# A nanobody against a bacterial DUF433 protein, one step at a time

The target was a bacterial DUF433 domain-containing protein.

Target sequence: MTAELVDAIPLSRDAHGVYRIGGNRVTLDLVVRAFNRGATPEEIAQDFPSLQLPDIYQVIGYYLKHGTELAEYFDRRNREEQQMLEAHREEWSPRGLRERLLARRPNR

Starting nanobody, numbered sequentially along the chain: QVQLVESGGGSVQAGGSLRLSCAASGTFKIINAMGWFRQAPGKEREGVAALLLWNGSPYYADSVKGRFTVSLDNAKNTVYLQMNSLKPEDTALYYCAAIKLDAYDPFDPDDYDYWGQGTQVTVSA

The predicted pose of the binder on its target:
């Protein structure tokens, strides 16, 4: 029996252009950041139990092969994260305190 | 899993300095950001500082900007909060906290996955 040796890389873009792994909430950014800090795929799987180990290996392999092509994506993600932090810093100030006092979250 | 232990709290007169430490054990490599929070008697818990561990970018509440500095010693898995020019208003229980996921709102304490037990800072007039 002949089987095809072709698997799709388990990355999907959400509506905001963010790559996520295997239909999970875990982003490509998180996995790559952990890997670049020296985490193994096995350590990543232990700490993100919603991820499947083969998917982690495939995504890291893709990153290692295509890192240059992904550089602009990561730069954009970094800028978006920094913009979000600047927009939300009022929660750390007297002006933001009123919004925090009025905001409620369900028990998590 | 990550465990966080704060130290370095104490009593000091206004204008003084303290340095808080937050030692992390466990899988530090998966931590995306660390934050310092504080809660004064009769007040809501508030964010003080945050540090993005993957690029070293610090963020501060307006009330502490210019007086407090957050830093990382990666070799010791320890984040520090250097607090200078302390005021009585800085009196609070200080907590360190960590996020392992991309938090949608890294200044919201509800988005933090791990918390220390807190260390008391008391600033006398």
């Amino acid at each position: 029996m002949t089987a095809e040796l072709v698997d799709a890389i388990p990355l999907s873009r959400d509506a905001h252009g963010v790559y996520r792994i295997g239909g999970n909430r875990v982003t490509l950014d998180l996995v790559v950041r952990a890997f670049n800090r020296g985490a193994t795929p096995e350590e990543i799987a232990q700490d993100f139990p919603s991820l499947q180990l083969p998917d982690i290996y495939q995504v890291i392999g893709y990153y290692l092969k295509h890192g240059t092509e992904l550089a602009e994506y990561f730069d954009r993600r970094n800028r978006e994260e920094q913009q979000m932090l600047e927009a939300h810093r009022e929660e750390w100030s007297p002006r933001g305190l009123r919004e925090r006092l009025l905001a409620r979250r369900p028990n998590r | 899993q990550v465990q966080l232990v704060e130290s370095g709290g104490g009593s000091v007169q206004a204008g003084g300095s303290l340095r808080l430490s937050c030692a992390a054990s466990g899988t530090f490599k998966i931590i995306n950001a660390m934050g310092w929070f504080r809660q004064a008697p009769g007040k809501e818990r508030e964010g003080v500082a945050a540090l993005l561990l993957w690029n070293g970018s610090p963020y501060y509440a307006d009330s502490v900007k210019g007086r407090f500095t957050v830093s990382l010693d990666n070799a010791k898995n320890t984040v520090y909060l250097q607090m200078n020019s302390l005021k009585p208003e800085d009196t609070a229980l200080y907590y360190c906290a960590a996020i392992k996921l991309d938090a949608y709102d890294p200044f919201d304490p509800d988005d933090y996955d791990y918390w220390g037990q807190g260390t008391q800072v008391t600033v006398s007039a």

All structures and binding outcomes here are computer predictions, not measurements.

## Position 102 and the CDR1 loop

The first step swapped D to E at position 102 and P to L at position 106, both in CDR3. The pair was predicted to be beneficial and became the parent sequence. Like the aspartate, E102 hydrogen-bonded to target T27, lay against L30 and formed a salt bridge with R77. L106 took over the proline's contact with target L85. The pose shifted, bringing binder Y104 onto target M84, but the largely unchanged contacts did not reveal which swap mattered.

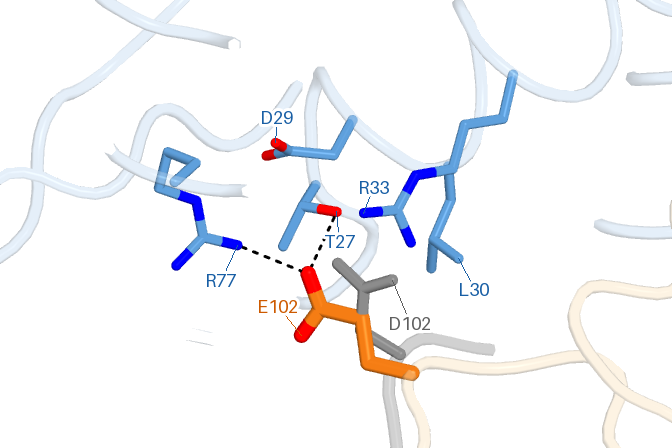
D to E at position 102 near target T27, L30 and R77, with the old side chain gray, the new one orange and target residues blue. The close-ups each come from a single predicted structure, whose polar contacts are dashed; some don't hold up in repeat predictions, and the text doesn't count them.

Next came F to L at position 28 and K to R at position 29, in CDR1. The predicted effect was neutral, and the parent sequence stayed. R29 gained a salt bridge with target E43 but lacked the lysine's hydrogen bond to the G38 backbone, while L28 met target R37 through a backbone hydrogen bond. Gains and losses may have cancelled.

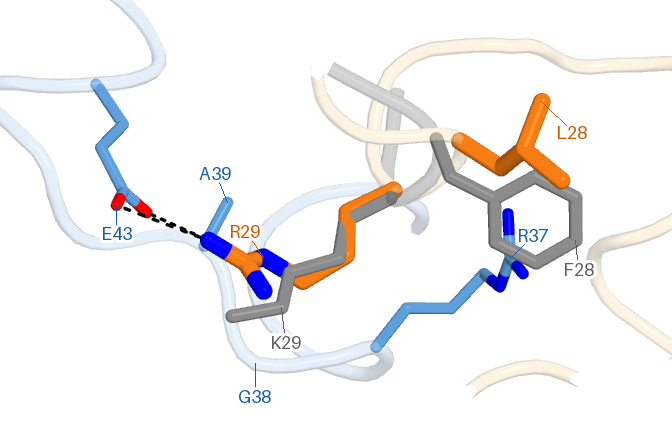
F to L at position 28 and K to R at position 29, beside target R37, G38, A39 and E43.

Swapping E to Q at position 102 scored level with the parent sequence and was not kept. Glutamine has glutamate's length without its charge, and it lost both the salt bridge to target R77 and the hydrogen bond to T27. It also removed a repulsion with target D29, which perhaps compensated.

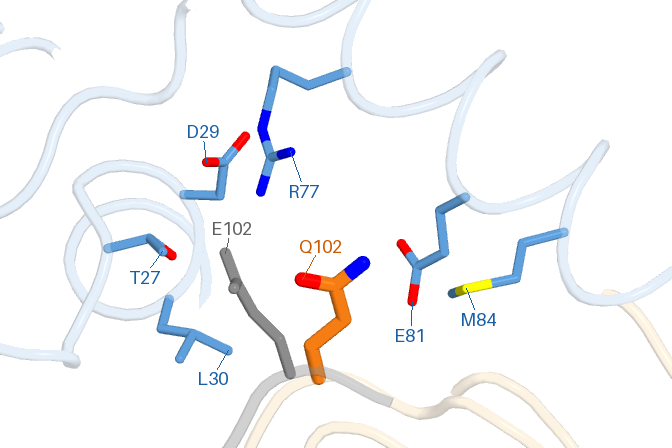
E to Q at position 102, with target T27, D29, L30 and R77.

## The patch at target L30 and F48

The fourth step combined F to Y at position 28, L to I at 53, L to P at 101 and Y to N at 104. It scored far below the parent sequence. The model could not place this variant reliably, so its contacts were unknown. The original residues had touched target R37, F48 and M84, and no single swap could be blamed.

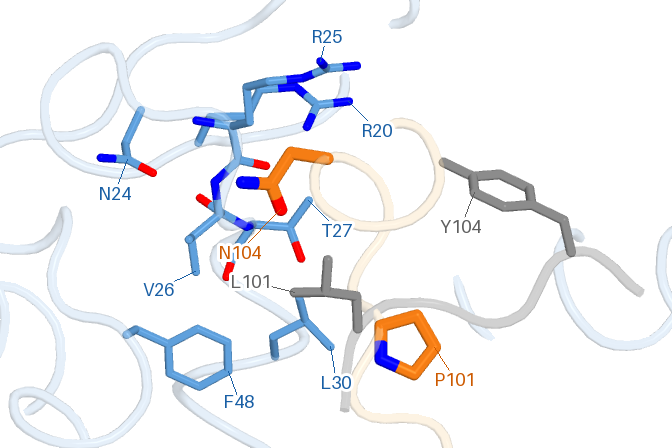
L to P at position 101 and Y to N at 104, laid onto the parent sequence's pose, with target V26, T27, L30 and F48.

With L to F at position 101 alone, the nanobody was predicted to bind more tightly, and this became the parent sequence. The leucine had rested on target F48, whereas the phenylalanine reached both F48 and L30. A larger, aromatic side chain probably covered this hydrophobic patch more completely.

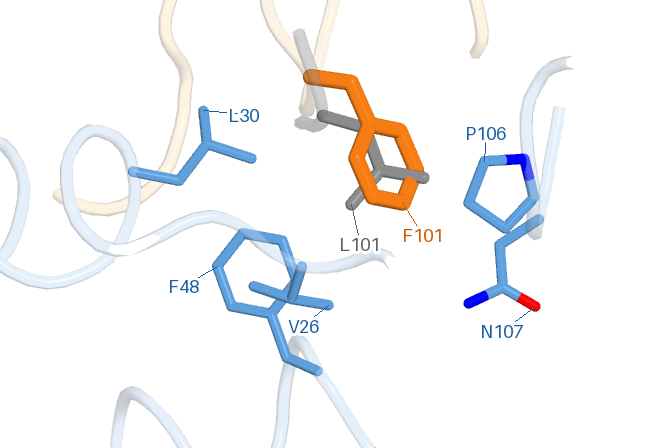
L to F at position 101, beside target V26, L30 and F48.

The following step made K to R at position 29, W to P at 54, F to R at 101 and Y to E at 104. Together they were expected to hurt and were dropped. In a shifted pose, R101 only grazed target L30, P54 lost the tryptophan's contacts with target R33 and N78, and R29 no longer lay against G38 and A39. E104 still touched target M84. Losing the rings at 54 and 101 was a plausible cause, though neither swap was isolated.

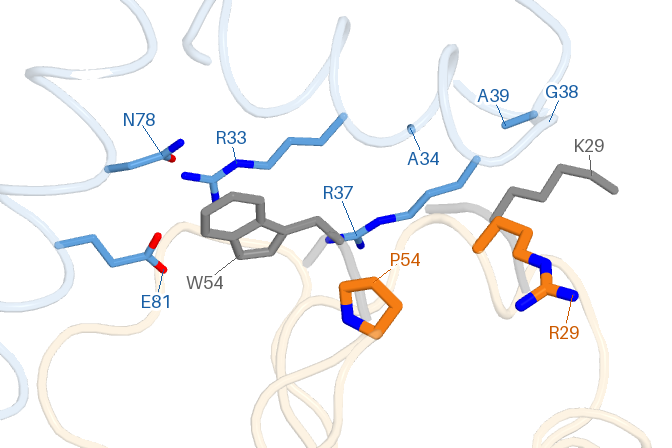
K to R at position 29 and W to P at 54, with target R33, R37, G38, A39 and N78.

## Side chains along CDR3 and CDR1

Y to S at position 104 was predicted to be neutral, leaving the parent sequence in place. Serine gave up the tyrosine's contacts with target L101 and R105, but still touched M84 and kept the backbone hydrogen bond to H88. That bond needs no particular side chain, which may be why the ring was dispensable.

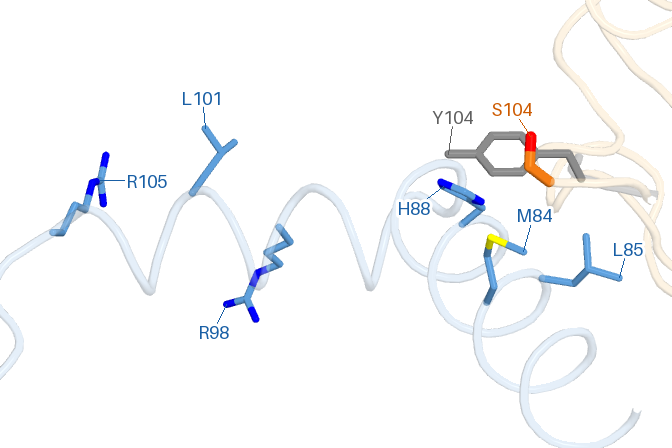
Y to S at position 104, with target M84, H88, L101 and R105.

N to M at position 32, in CDR1, also made no predicted difference and was set aside. The asparagine had hydrogen-bonded to target R33, while methionine lay against R33 and L30. This looked like an even trade of a polar contact for a nonpolar one.

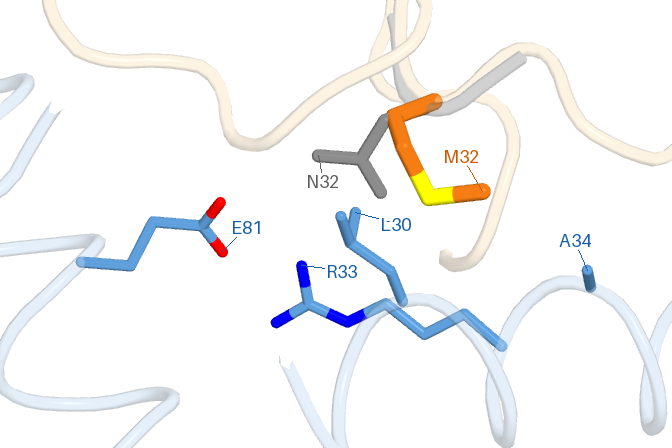
N to M at position 32, near target L30, R33 and A34.

The ninth step swapped D to G at positions 108 and 111. The variant scored about the same as the parent sequence and was not carried forward. Binder D108 had no lasting contact to lose, but D111 gave up a salt bridge with target R105. Meanwhile, binder residues 105 to 107 picked up contacts with target W92. Neither acidic side chain appeared essential.

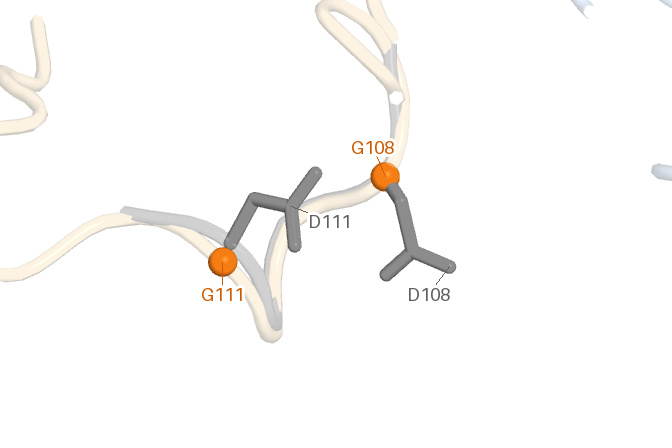
D to G at positions 108 and 111, with the old binder laid onto the new pose and no target residue close enough to draw.

Then came I to V at position 30, S to T at 57, F to K at 101 and Y to F at 104. The predicted effect was strongly negative, and the parent sequence stood. No trustworthy pose emerged. Binder I30 and F101 had both touched target F48, so shrinking one and putting a charge on the other may have undermined that patch, although the combined swaps left this uncertain.

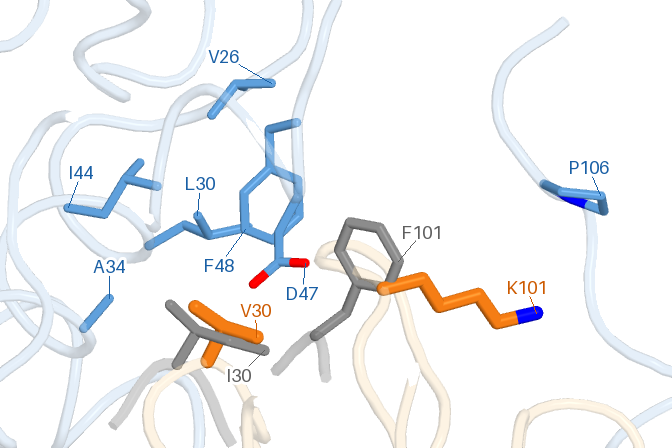
I to V at position 30 and F to K at 101, with target L30, A34, I44, D47 and F48.

## CDR3 and the target helix from E81 to H88

A to P at position 103 was expected to help, and it was adopted into the parent sequence. Alanine had touched target L85 and made a backbone hydrogen bond to E81. Proline, which has no backbone NH to donate, lost that bond and nestled against both residues. Its ring also restricts the backbone, so it may have steadied CDR3 in a shape suited to this helix.

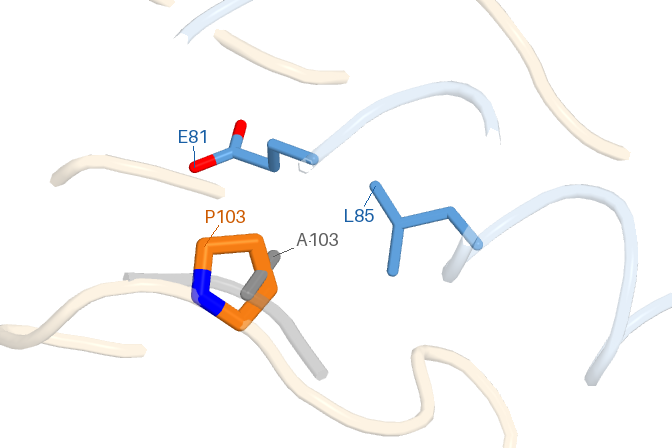
A to P at position 103, beside target E81 and L85.

The twelfth step brought I to Q at position 30, K to L at 100, F to L at 101 and Y to F at 104. This variant was predicted to bind more weakly and was discarded. Q30 added hydrogen bonds to target D47 and the E43 backbone, and F104 kept the tyrosine's contacts. However, L100 lost the lysine's hydrogen bond to the D47 backbone, and both new leucines merely brushed target F48. The new polar contacts apparently could not make up for looser packing.

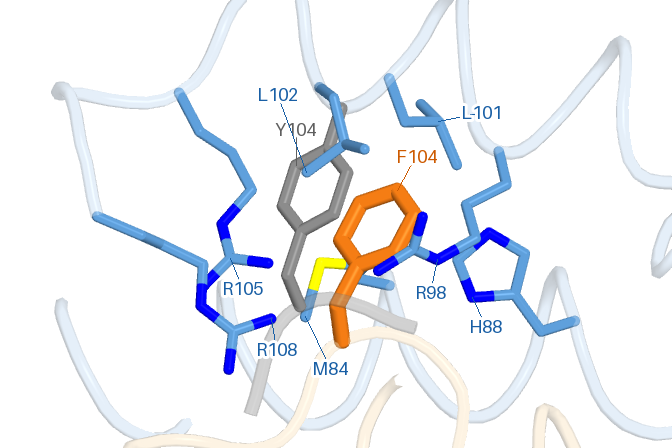
Y to F at position 104, with target M84 and H88.

D to G at position 110 left predicted binding unchanged, so the parent sequence stayed. Neither residue made a stable contact with the target, which probably explained the indifference.

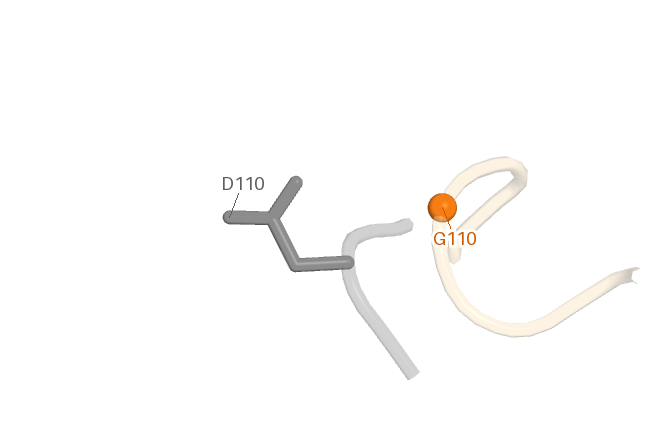
D to G at position 110, with no target residue close enough to draw.

## CDR2 and its neighboring loops

The next step joined K to N at position 29, W to L at 54, E to D at 102 and D to M at 108. The set was predicted to be highly deleterious and was rejected. In CDR2, L54 scarcely reached target R33, N78 and E81, all of which the tryptophan had engaged. N29 lost contact with target G38, and binder F28 and L53 let go of target R37. D102 kept the salt bridge with target R77, and M108 found R98. The loosening around R33 and R37 may have contributed, but the blame could not be divided.

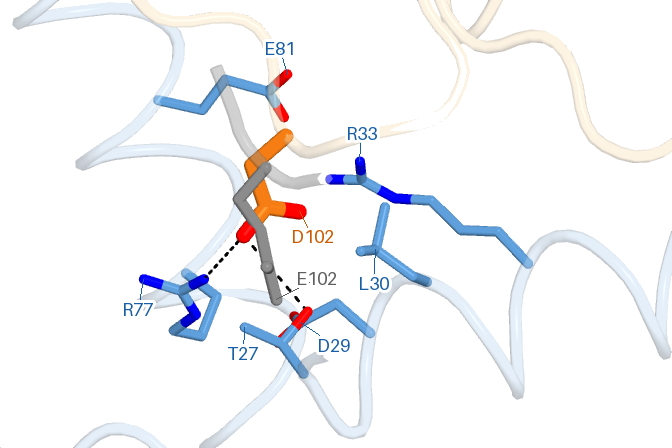
E to D at position 102, with target T27, L30, R33 and R77.

Y to P at position 59 scored below the parent sequence and was not kept. The tyrosine had lain against target L85 and R89, and proline held on to neither. Binder F28 and L53 also lost target R37, suggesting that proline disturbed the nearby backbone as well as removing a useful ring.

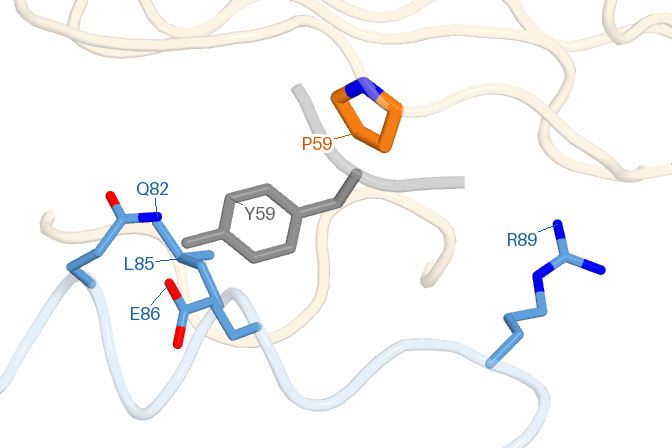
Y to P at position 59, near target L85 and R89.

Pairing Y to S at position 104 with D to E at 111 had a neutral predicted effect, and the parent sequence remained. S104 again preserved the contact with target M84 and the backbone hydrogen bond to H88. Neither acid at 111 touched the target consistently, so little changed at the interface.

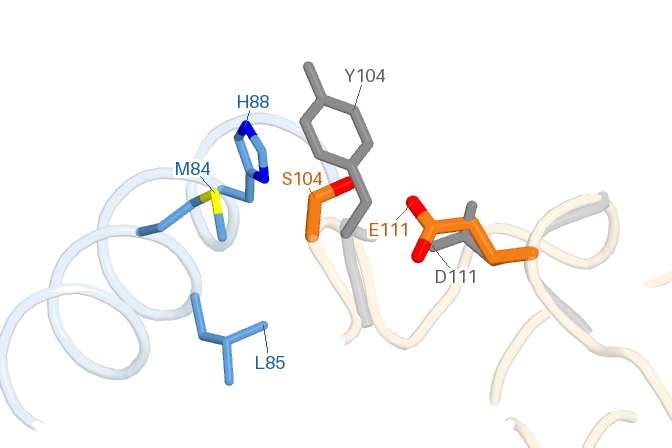
Y to S at position 104 and D to E at 111, with target M84, L85 and H88.

E to D at position 102, together with Y to S at 104, was expected to hurt and was dropped. The shorter D102 kept its bonds to target T27 and R77 and added a salt bridge with R33, but it sat near the like-charged E81. Binder P103 also lost target L85. Since S104 had been neutral before, aspartate was the likelier cause. With glutamine also tolerated at 102, length seemed to matter more than charge.

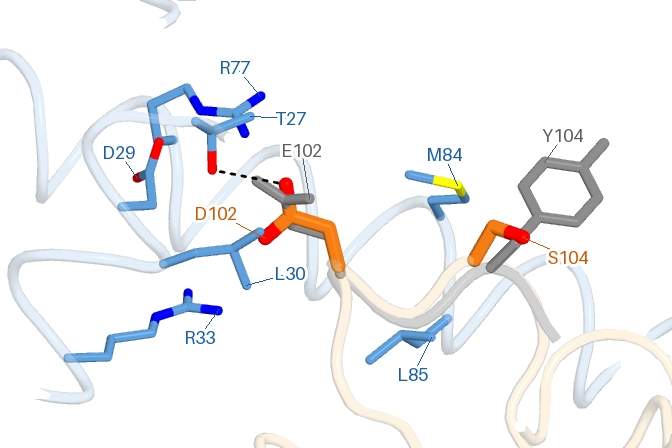
E to D at position 102 and Y to S at 104, with target T27, R33, R77, M84 and L85.

Another step combined T to P at position 27, I to V at 99, Y to S at 104 and D to E at 111. The predicted effect was positive, and all four swaps were kept. P27 still touched target D47, though without the threonine's hydrogen bond, and position 99 stayed clear of the target. Elsewhere, binder N32 gained target L30 and binder F107 gained R89, while P103 lost its contacts. The swaps at 104 and 111 had been neutral as a pair, pointing to P27, V99 or the combination. The contacts gave no clear explanation.

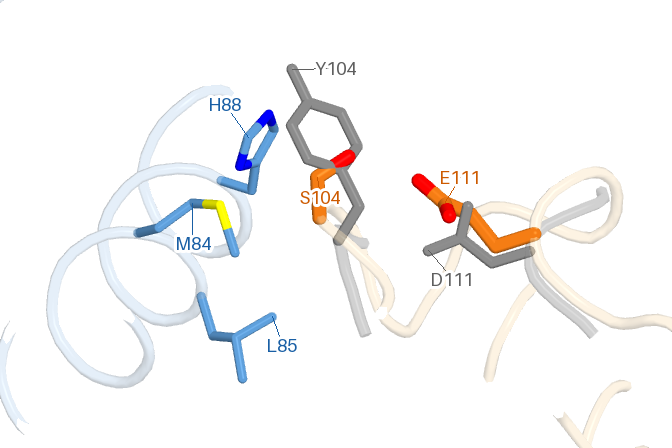
Y to S at position 104 and D to E at 111, beside target M84, L85 and H88.

## What this target wants from a binder

That variant was the best overall, scoring far above the starting nanobody with a confidently predicted interface. It carried P27, V99, F101, E102, P103, S104, L106 and E111.

Final sequence: QVQLVESGGGSVQAGGSLRLSCAASGPFKIINAMGWFRQAPGKEREGVAALLLWNGSPYYADSVKGRFTVSLDNAKNTVYLQMNSLKPEDTALYYCAAVKFEPSDLFDPDEYDYWGQGTQVTVSA

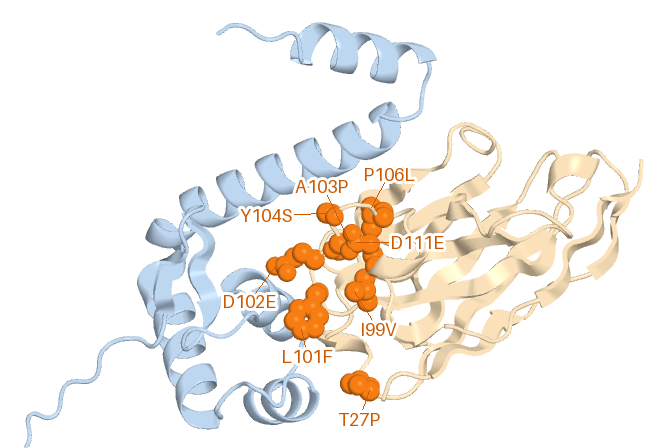
The whole final complex, with the target pale blue, the binder pale orange and side chains that differ from the start as orange spheres.

The predictions favored hydrophobic coverage of target L30 and F48, most clearly by phenylalanine at binder position 101, with I30 and K100 alongside. At 102, facing target T27 and R77, they favored the length of glutamate or glutamine. Proline at 103 was predicted to help, perhaps through loop shape, since its direct contacts did not persist.

Along the target helix bearing N78 and L85, the best design kept large side chains: W54, Y59 and L106. Only Y59 was tested alone. CDR1 held target R37 and G38 through hydrogen bonds involving the backbone. Position 104 could be as small as serine, and 108, 110 and 111 tolerated glycine.

The predictions argued against proline at 59 and probably aspartate at 102. Variants with a smaller or charged residue in place of F101, or a smaller one in place of W54, also scored lower, though always with other swaps present. Extra hydrogen bonds and salt bridges did not reliably improve predicted binding, and were a poor trade for close packing.